An aspartate on the face of a helix marked this site, with a histidine one turn before it and a glutamate and a leucine one turn after. The target was a cysteinyl-tRNA ligase anticodon binding domain-containing protein from Bacillales, possibly just one domain of it, and the binder was a 116-residue nanobody. Every structure and outcome here was computed, and nothing was measured.

Target sequence: MSIRDTEILINKDDKENRITKSDVKEVFMEDHTVVITGKKGQELLREKTDIKKAKVREGFLYHHYPWSEQDPYADDYKLWTLEDRTVGENVNAILYERRKAIREGDKKKIKHLRMDLNELGFVVKDKGEDQYIRNFHN

Starting nanobody: EVQLVESGGGLVQAGGSLRLFCAASGFTVSRYIMAWLRQAPGKRREWVALIPKSGSTHYADSVKDRFTISRDNAKNTVSLQMNSLKPEDTAIYFCARVVGPLFDLWGQGTQVTVSS

Numbering runs sequentially along each chain, without an antibody scheme. The aspartate was the target's Asp116, flanked by His112, Glu119 and Leu120. In the starting model, the binder's CDR2 lay across these residues and reached Ile94 and Glu97 on a second helical stretch. Ile33 of CDR1 rested on the target's Glu119 and Leu120, while framework Trp47 covered its Glu89, Asn90 and Ala93. Each mutant was made from the running best and compared with it.

S54R replaced a CDR2 serine that only grazed the target's His112, Asp116 and Glu119. Probably, going by the prediction, it left the binder holding the target less tightly. The mutant had no reliable pose, so there were no new contacts to read. Arginine might seem a natural partner for two nearby carboxylates, but its bulk may have been hard to accommodate here. Ser54 stayed.

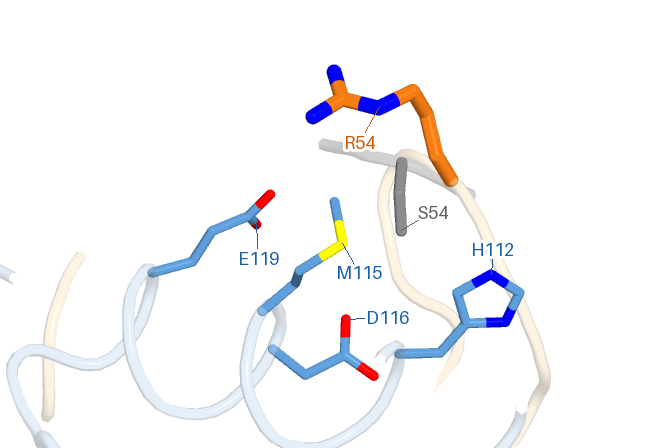
S54R near the target's His112, Met115, Asp116 and Glu119, with the old side chain in gray, the new one in orange and target residues in blue. Each close-up shows one of several predicted models, with close polar atoms joined by dashes; the description keeps to bonds found in a majority of the models.

K53T changed the neighboring CDR2 lysine, which lay against the target's Glu119 and hydrogen-bonded to it through the backbone. With this mutation, binding to the target rose, per model. Threonine kept both interactions and added a hydrogen bond to the same glutamate. The lysine had shown no salt bridge, so a short hydroxyl side chain plausibly served Glu119 better than a long, flexible cation. K53T became the running best.

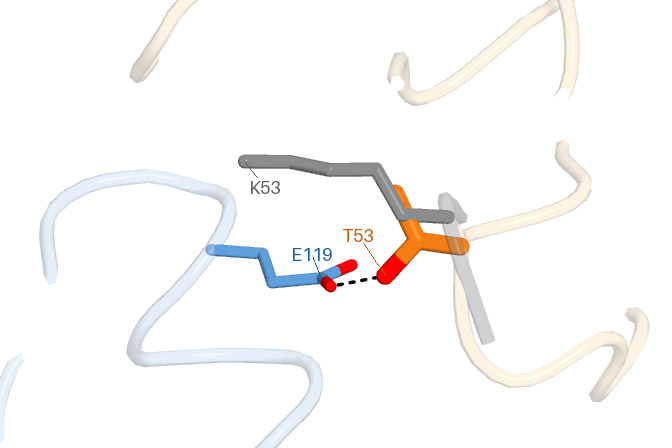
K53T beside the target's Glu119.

P52L altered a CDR2 proline that rested on the target's Asp116. It seemed from the prediction that this mutant bound more strongly than the running best. Leucine reached both Asp116 and Glu119. Elsewhere, the binder's Ser56 gained a hydrogen bond to the target's His112, while His58 lost its bond to Glu97. The longer side chain likely filled the space along the helix better, since even acidic residues offer carbon atoms to pack against. P52L was carried forward alongside K53T.

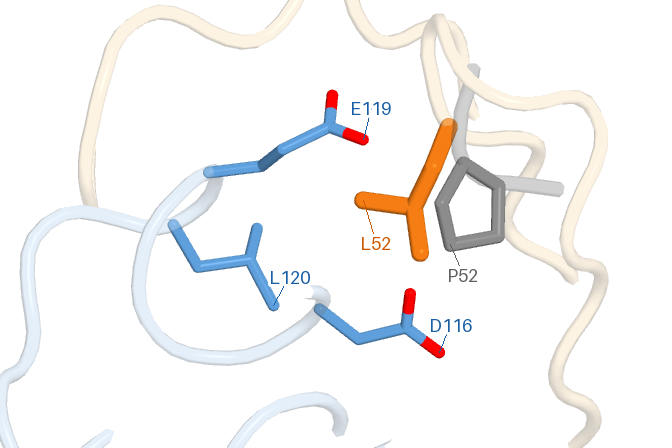
P52L with the target's Asp116, Glu119 and Leu120.

L50F put an aromatic ring in place of the CDR2 leucine that sat against the target's Leu120. The mutation probably loosened the binder's predicted hold. Phenylalanine touched Asn90 and Ile94 as well as Leu120, but the binder's Trp47 lost a backbone hydrogen bond that it had by then formed with the target's Glu89. The binder's Glu46 also drew away from Glu89, though relief from that like charge was evidently not enough. The ring may have wedged the framework away from the target, and Leu50 was retained.

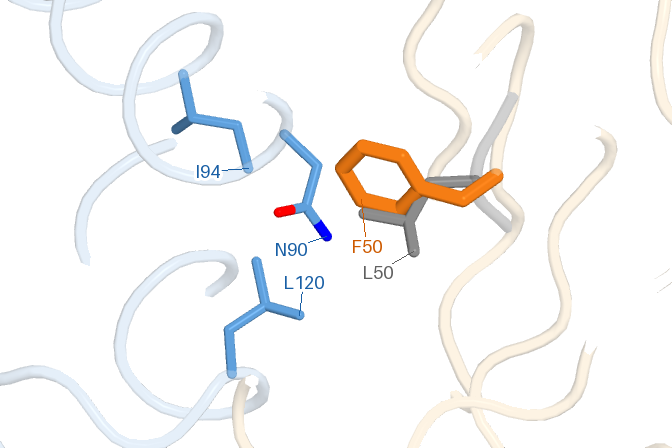
L50F among the target's Asn90, Ile94 and Leu120.

L52A shortened the CDR2 leucine that spanned the target's Asp116 and Glu119. Modelled binding dropped. Alanine scarcely reached either residue, and the binder's Leu50 shifted its contact from the target's Leu120 to Asn90. This supported the idea that position 52 needed enough side chain to meet the helix, and that simply removing the proline did not account for the earlier gain. Leu52 remained.

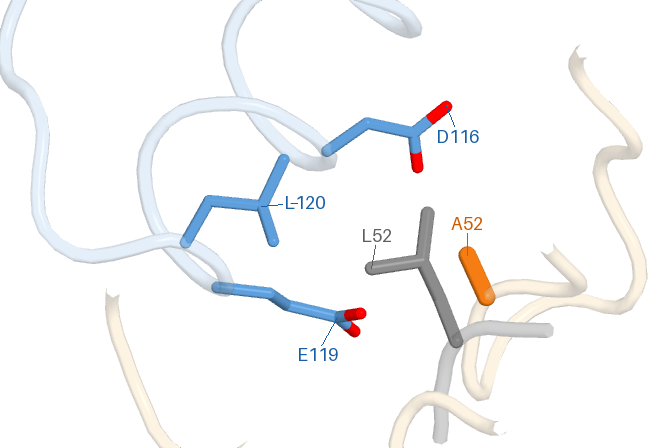
L52A facing the target's Asp116, Glu119 and Leu120.

I33V trimmed a methyl group from the CDR1 isoleucine that contacted the target's Glu119 and Leu120. This mutant appeared to bind more strongly than the running best in the prediction. Valine kept only the Glu119 contact, while the binder's His58 recovered its hydrogen bond to the target's Glu97. The smaller residue may have let CDR2 settle more favorably, although the local contacts alone did not explain the gain. I33V joined P52L/K53T in the running best.

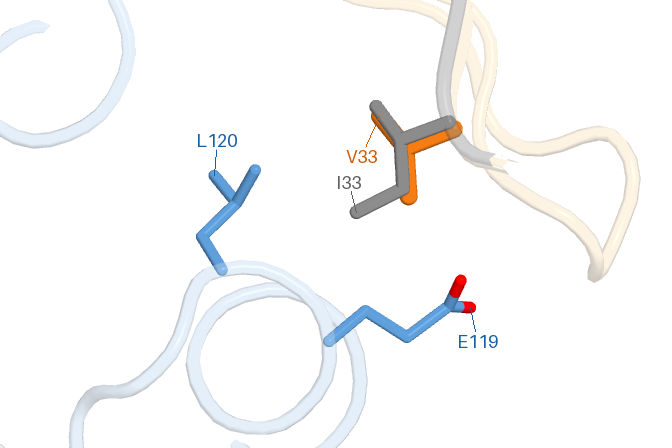
I33V next to the target's Glu119 and Leu120.

P101N exchanged a CDR3 proline that brushed the target's Leu120, Phe122 and Asn135. It probably left the binder attached about as tightly as before, by the model's estimate. Asparagine made a backbone-to-backbone hydrogen bond with Leu120 and lay against Phe122, and the binder's Val33 picked up a contact with Leu120. Replacing proline frees a backbone NH but also loosens a loop, and the two effects may have cancelled. The mutation was not kept.

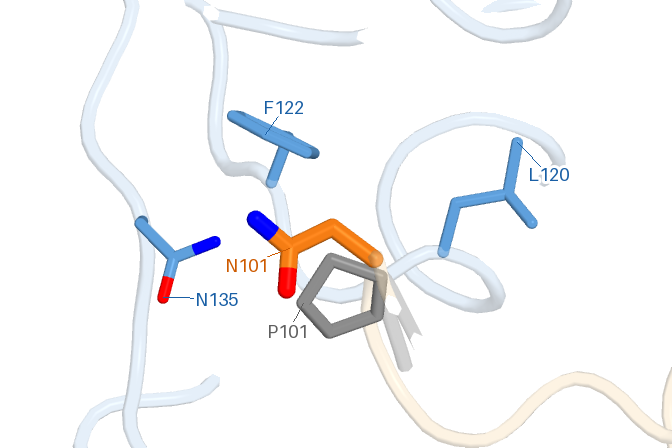
P101N near the target's Leu120, Phe122 and Asn135.

H58F replaced the CDR2 histidine that leaned on the target's Ile94 and hydrogen-bonded to both Glu97 and Asp116. Binding fell, per model. Phenylalanine packed against Ile94, Glu97, Leu113 and Asp116 but could make neither hydrogen bond. Elsewhere, the binder's Val33 met Leu120, its Leu50 met Asn90, and its Lys64 formed a salt bridge with Glu97. These additions apparently did not make up for losing a polar link between the two carboxylates, so His58 stayed.

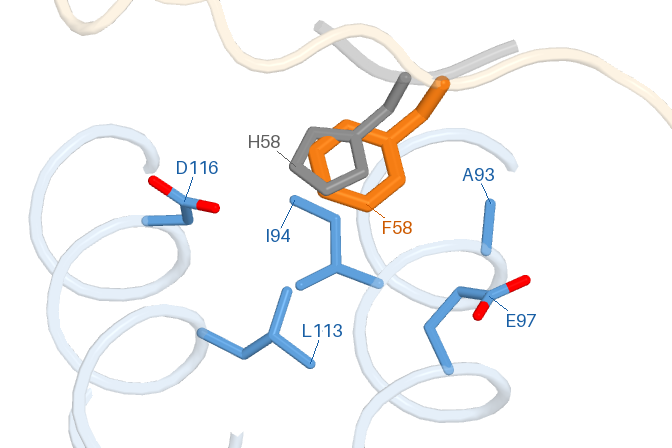
H58F among the target's Ala93, Ile94, Glu97, Leu113 and Asp116.

S56N enlarged the CDR2 serine that hydrogen-bonded to the target's His112 and Asp116. The mutant seemed to bind about as strongly as the running best, as modelled. Asparagine kept a hydrogen bond to Asp116 and also packed against it, but gave up the bond to His112. The trade looked roughly even, suggesting that either small polar residue could serve the aspartate. Ser56 was left in place.

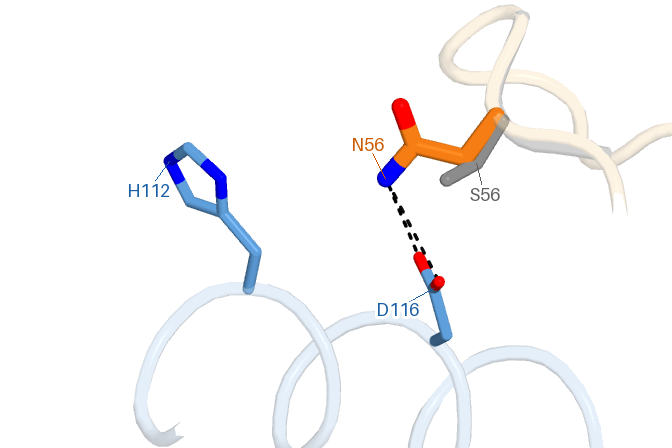
S56N beside the target's His112 and Asp116.

L52D swapped the CDR2 leucine lying on the target's Asp116 and Glu119 for an aspartate. This probably left the binder far less tightly bound, according to the prediction, and the complex could not be placed with any confidence. The likely cause was a negative charge set directly against two acidic side chains, compounded by the loss of leucine's nonpolar surface. The running best kept Leu52.

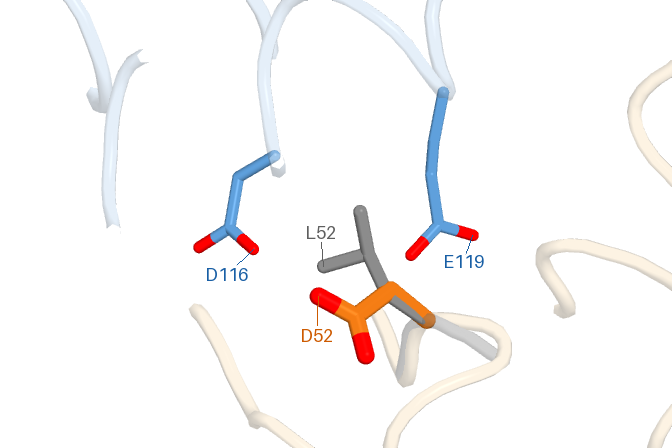
L52D laid onto the earlier design's pose, with the target's Asp116 and Glu119.

V98L lengthened a CDR3 valine that had only glancing contact with the target's Leu120. Computed binding held steady. Leucine came within reach of Asn90 as well as Leu120 but packed firmly on neither. The position seemed too peripheral for one extra carbon to matter, and Val98 was retained.

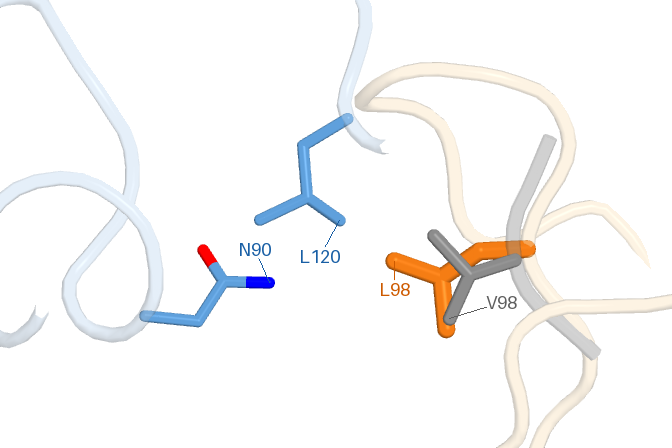
V98L near the target's Asn90 and Leu120.

H58L put an aliphatic side chain in place of the CDR2 histidine that touched the target's Ile94 and linked Glu97 with Asp116. It appeared that this mutant bound far less strongly than the running best in the prediction, which yielded no dependable pose. Leucine had neither histidine's hydrogen-bonding nitrogens nor the flat ring that phenylalanine had preserved. Losing both may explain why the setback was larger. His58 again stayed.

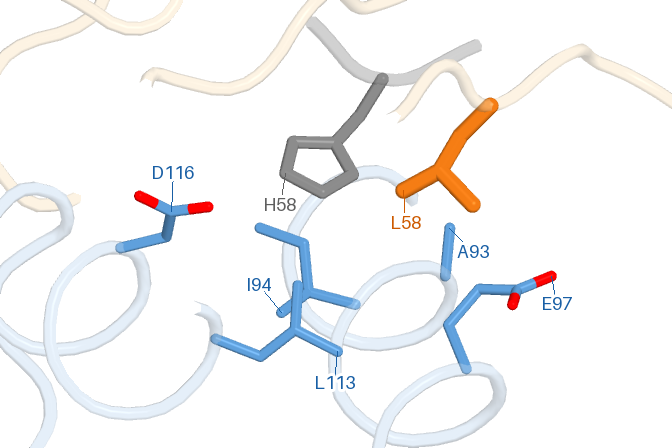
H58L with the target's Ala93, Ile94, Glu97, Leu113 and Asp116.

H58Y substituted tyrosine for the same histidine, with its contact on the target's Ile94 and its bonds to Glu97 and Asp116. The mutation probably weakened the predicted hold on the target. Tyrosine packed against Ile94, Leu113 and Asp116 and hydrogen-bonded to Asp116, but not to Glu97. The binder's Val33, Leu50 and Lys64 gained the same contacts as in H58F, including the salt bridge. A ring with a hydroxyl was thus not sufficient, and histidine's compact shape and reach to both acids were the likely advantage. The running best was unchanged.

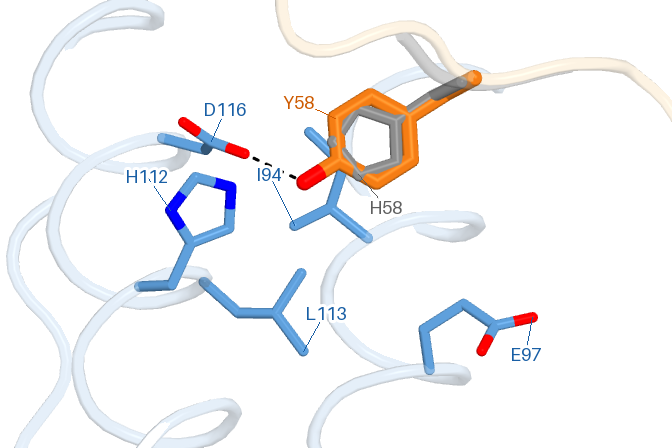
H58Y among the target's Ile94, Glu97, His112, Leu113 and Asp116.

Y59F removed the hydroxyl from a CDR2 tyrosine that just skimmed the target's Ala93. Binding stayed level, per model. Phenylalanine made the same faint contact, so the hydroxyl apparently contributed little to the interface. The mutation was not carried forward.

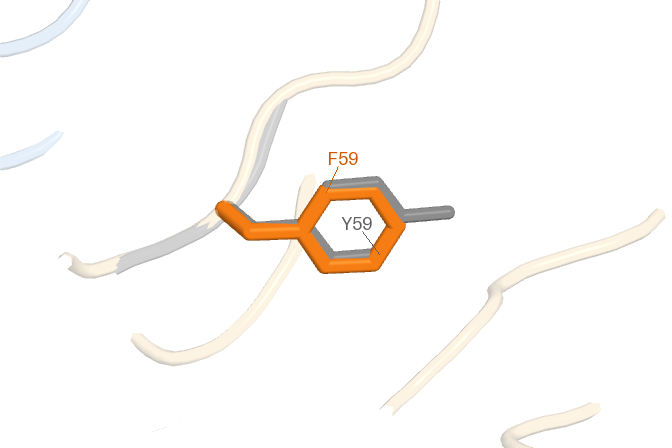
Y59F, with no target residue close enough to be drawn.

L52M gave a longer, more flexible side chain to the CDR2 position where leucine covered the target's Asp116 and Glu119. This mutant seemed to match the running best in predicted binding strength. Methionine kept both contacts and extended to Leu120, while the binder's Ser56 lost its hydrogen bond to Asp116. The gain and loss may have offset each other, and the result fitted a preference for a sizeable nonpolar residue here. Leu52 was kept.

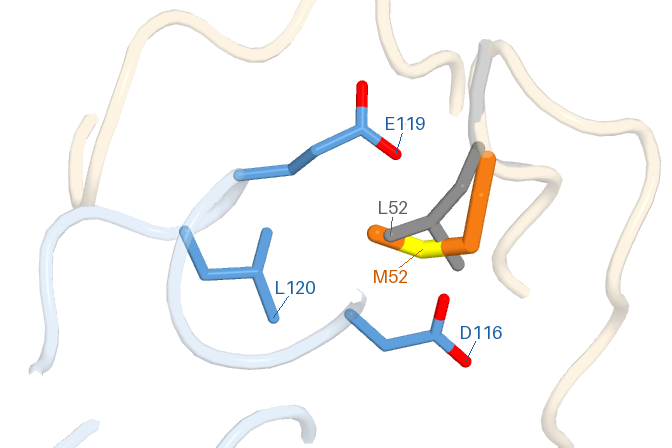
L52M against the target's Asp116, Glu119 and Leu120.

P101S placed serine at the CDR3 proline that lightly touched the target's Leu120, Phe122 and Asn135. It probably left the binder bound just as tightly, as computed. Like asparagine, serine formed a backbone-to-backbone hydrogen bond with Leu120 and rested on Phe122. The shared bond suggested an effect of removing proline more than of either new side chain, again without a net benefit. Pro101 remained.

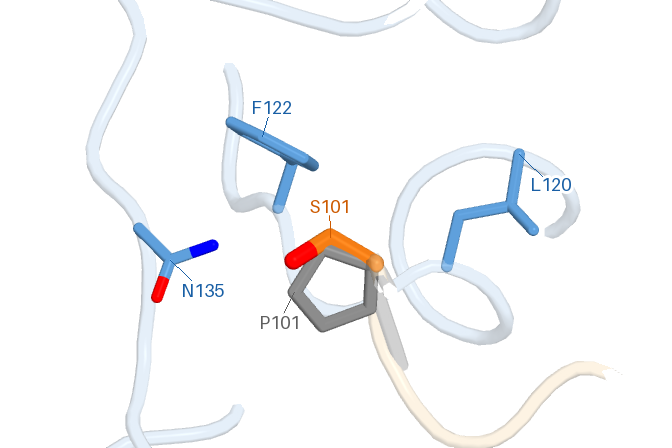
P101S near the target's Leu120, Phe122 and Asn135.

The best design overall was I33V/P52L/K53T. It was predicted to bind far better than the starting nanobody, although confidence in its modelled interface was only moderate.

Final nanobody: EVQLVESGGGLVQAGGSLRLFCAASGFTVSRYVMAWLRQAPGKRREWVALILTSGSTHYADSVKDRFTISRDNAKNTVSLQMNSLKPEDTAIYFCARVVGPLFDLWGQGTQVTVSS

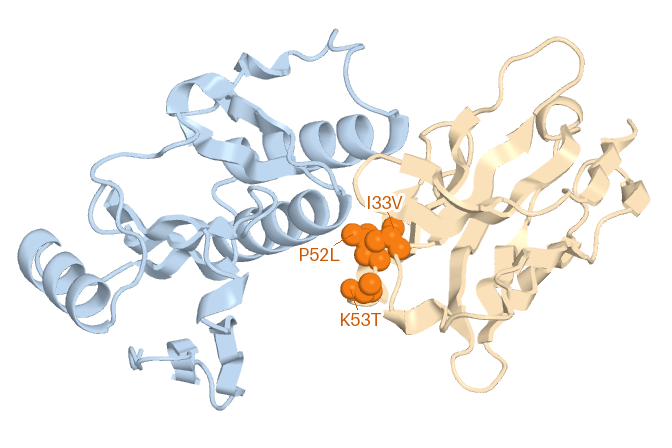
The whole final complex, with the target in pale blue, the binder in pale orange and the side chains that differ from the start as orange spheres.

The predictions favored a binder whose CDR2 met the target's acidic residues with close packing and well-placed hydrogen bonds. They preferred leucine or methionine at binder position 52 across Asp116 and Glu119, threonine at 53 bonding to Glu119, and serine or asparagine at 56 bonding to Asp116. At 58, histidine outdid every replacement tried, probably because it joined Glu97 to Asp116 while resting on Ile94. Around this core, the models favored modest nonpolar residues, with valine at 33 against Glu119 and leucine at 50 against Leu120. Framework Trp47 covered Glu89, Asn90 and Ala93, but was never varied.

The predictions argued against a tiny side chain at 52 and strongly against an acid there, against phenylalanine at 50 or arginine at 54, and against replacing His58, especially with leucine. The mutations tried at 59, 98 and 101 made little difference. Added contacts were not in themselves a good guide, and the favored design was one that filled the space beside Asp116 and Glu119 while keeping its hydrogen bonds to the target's carboxylates.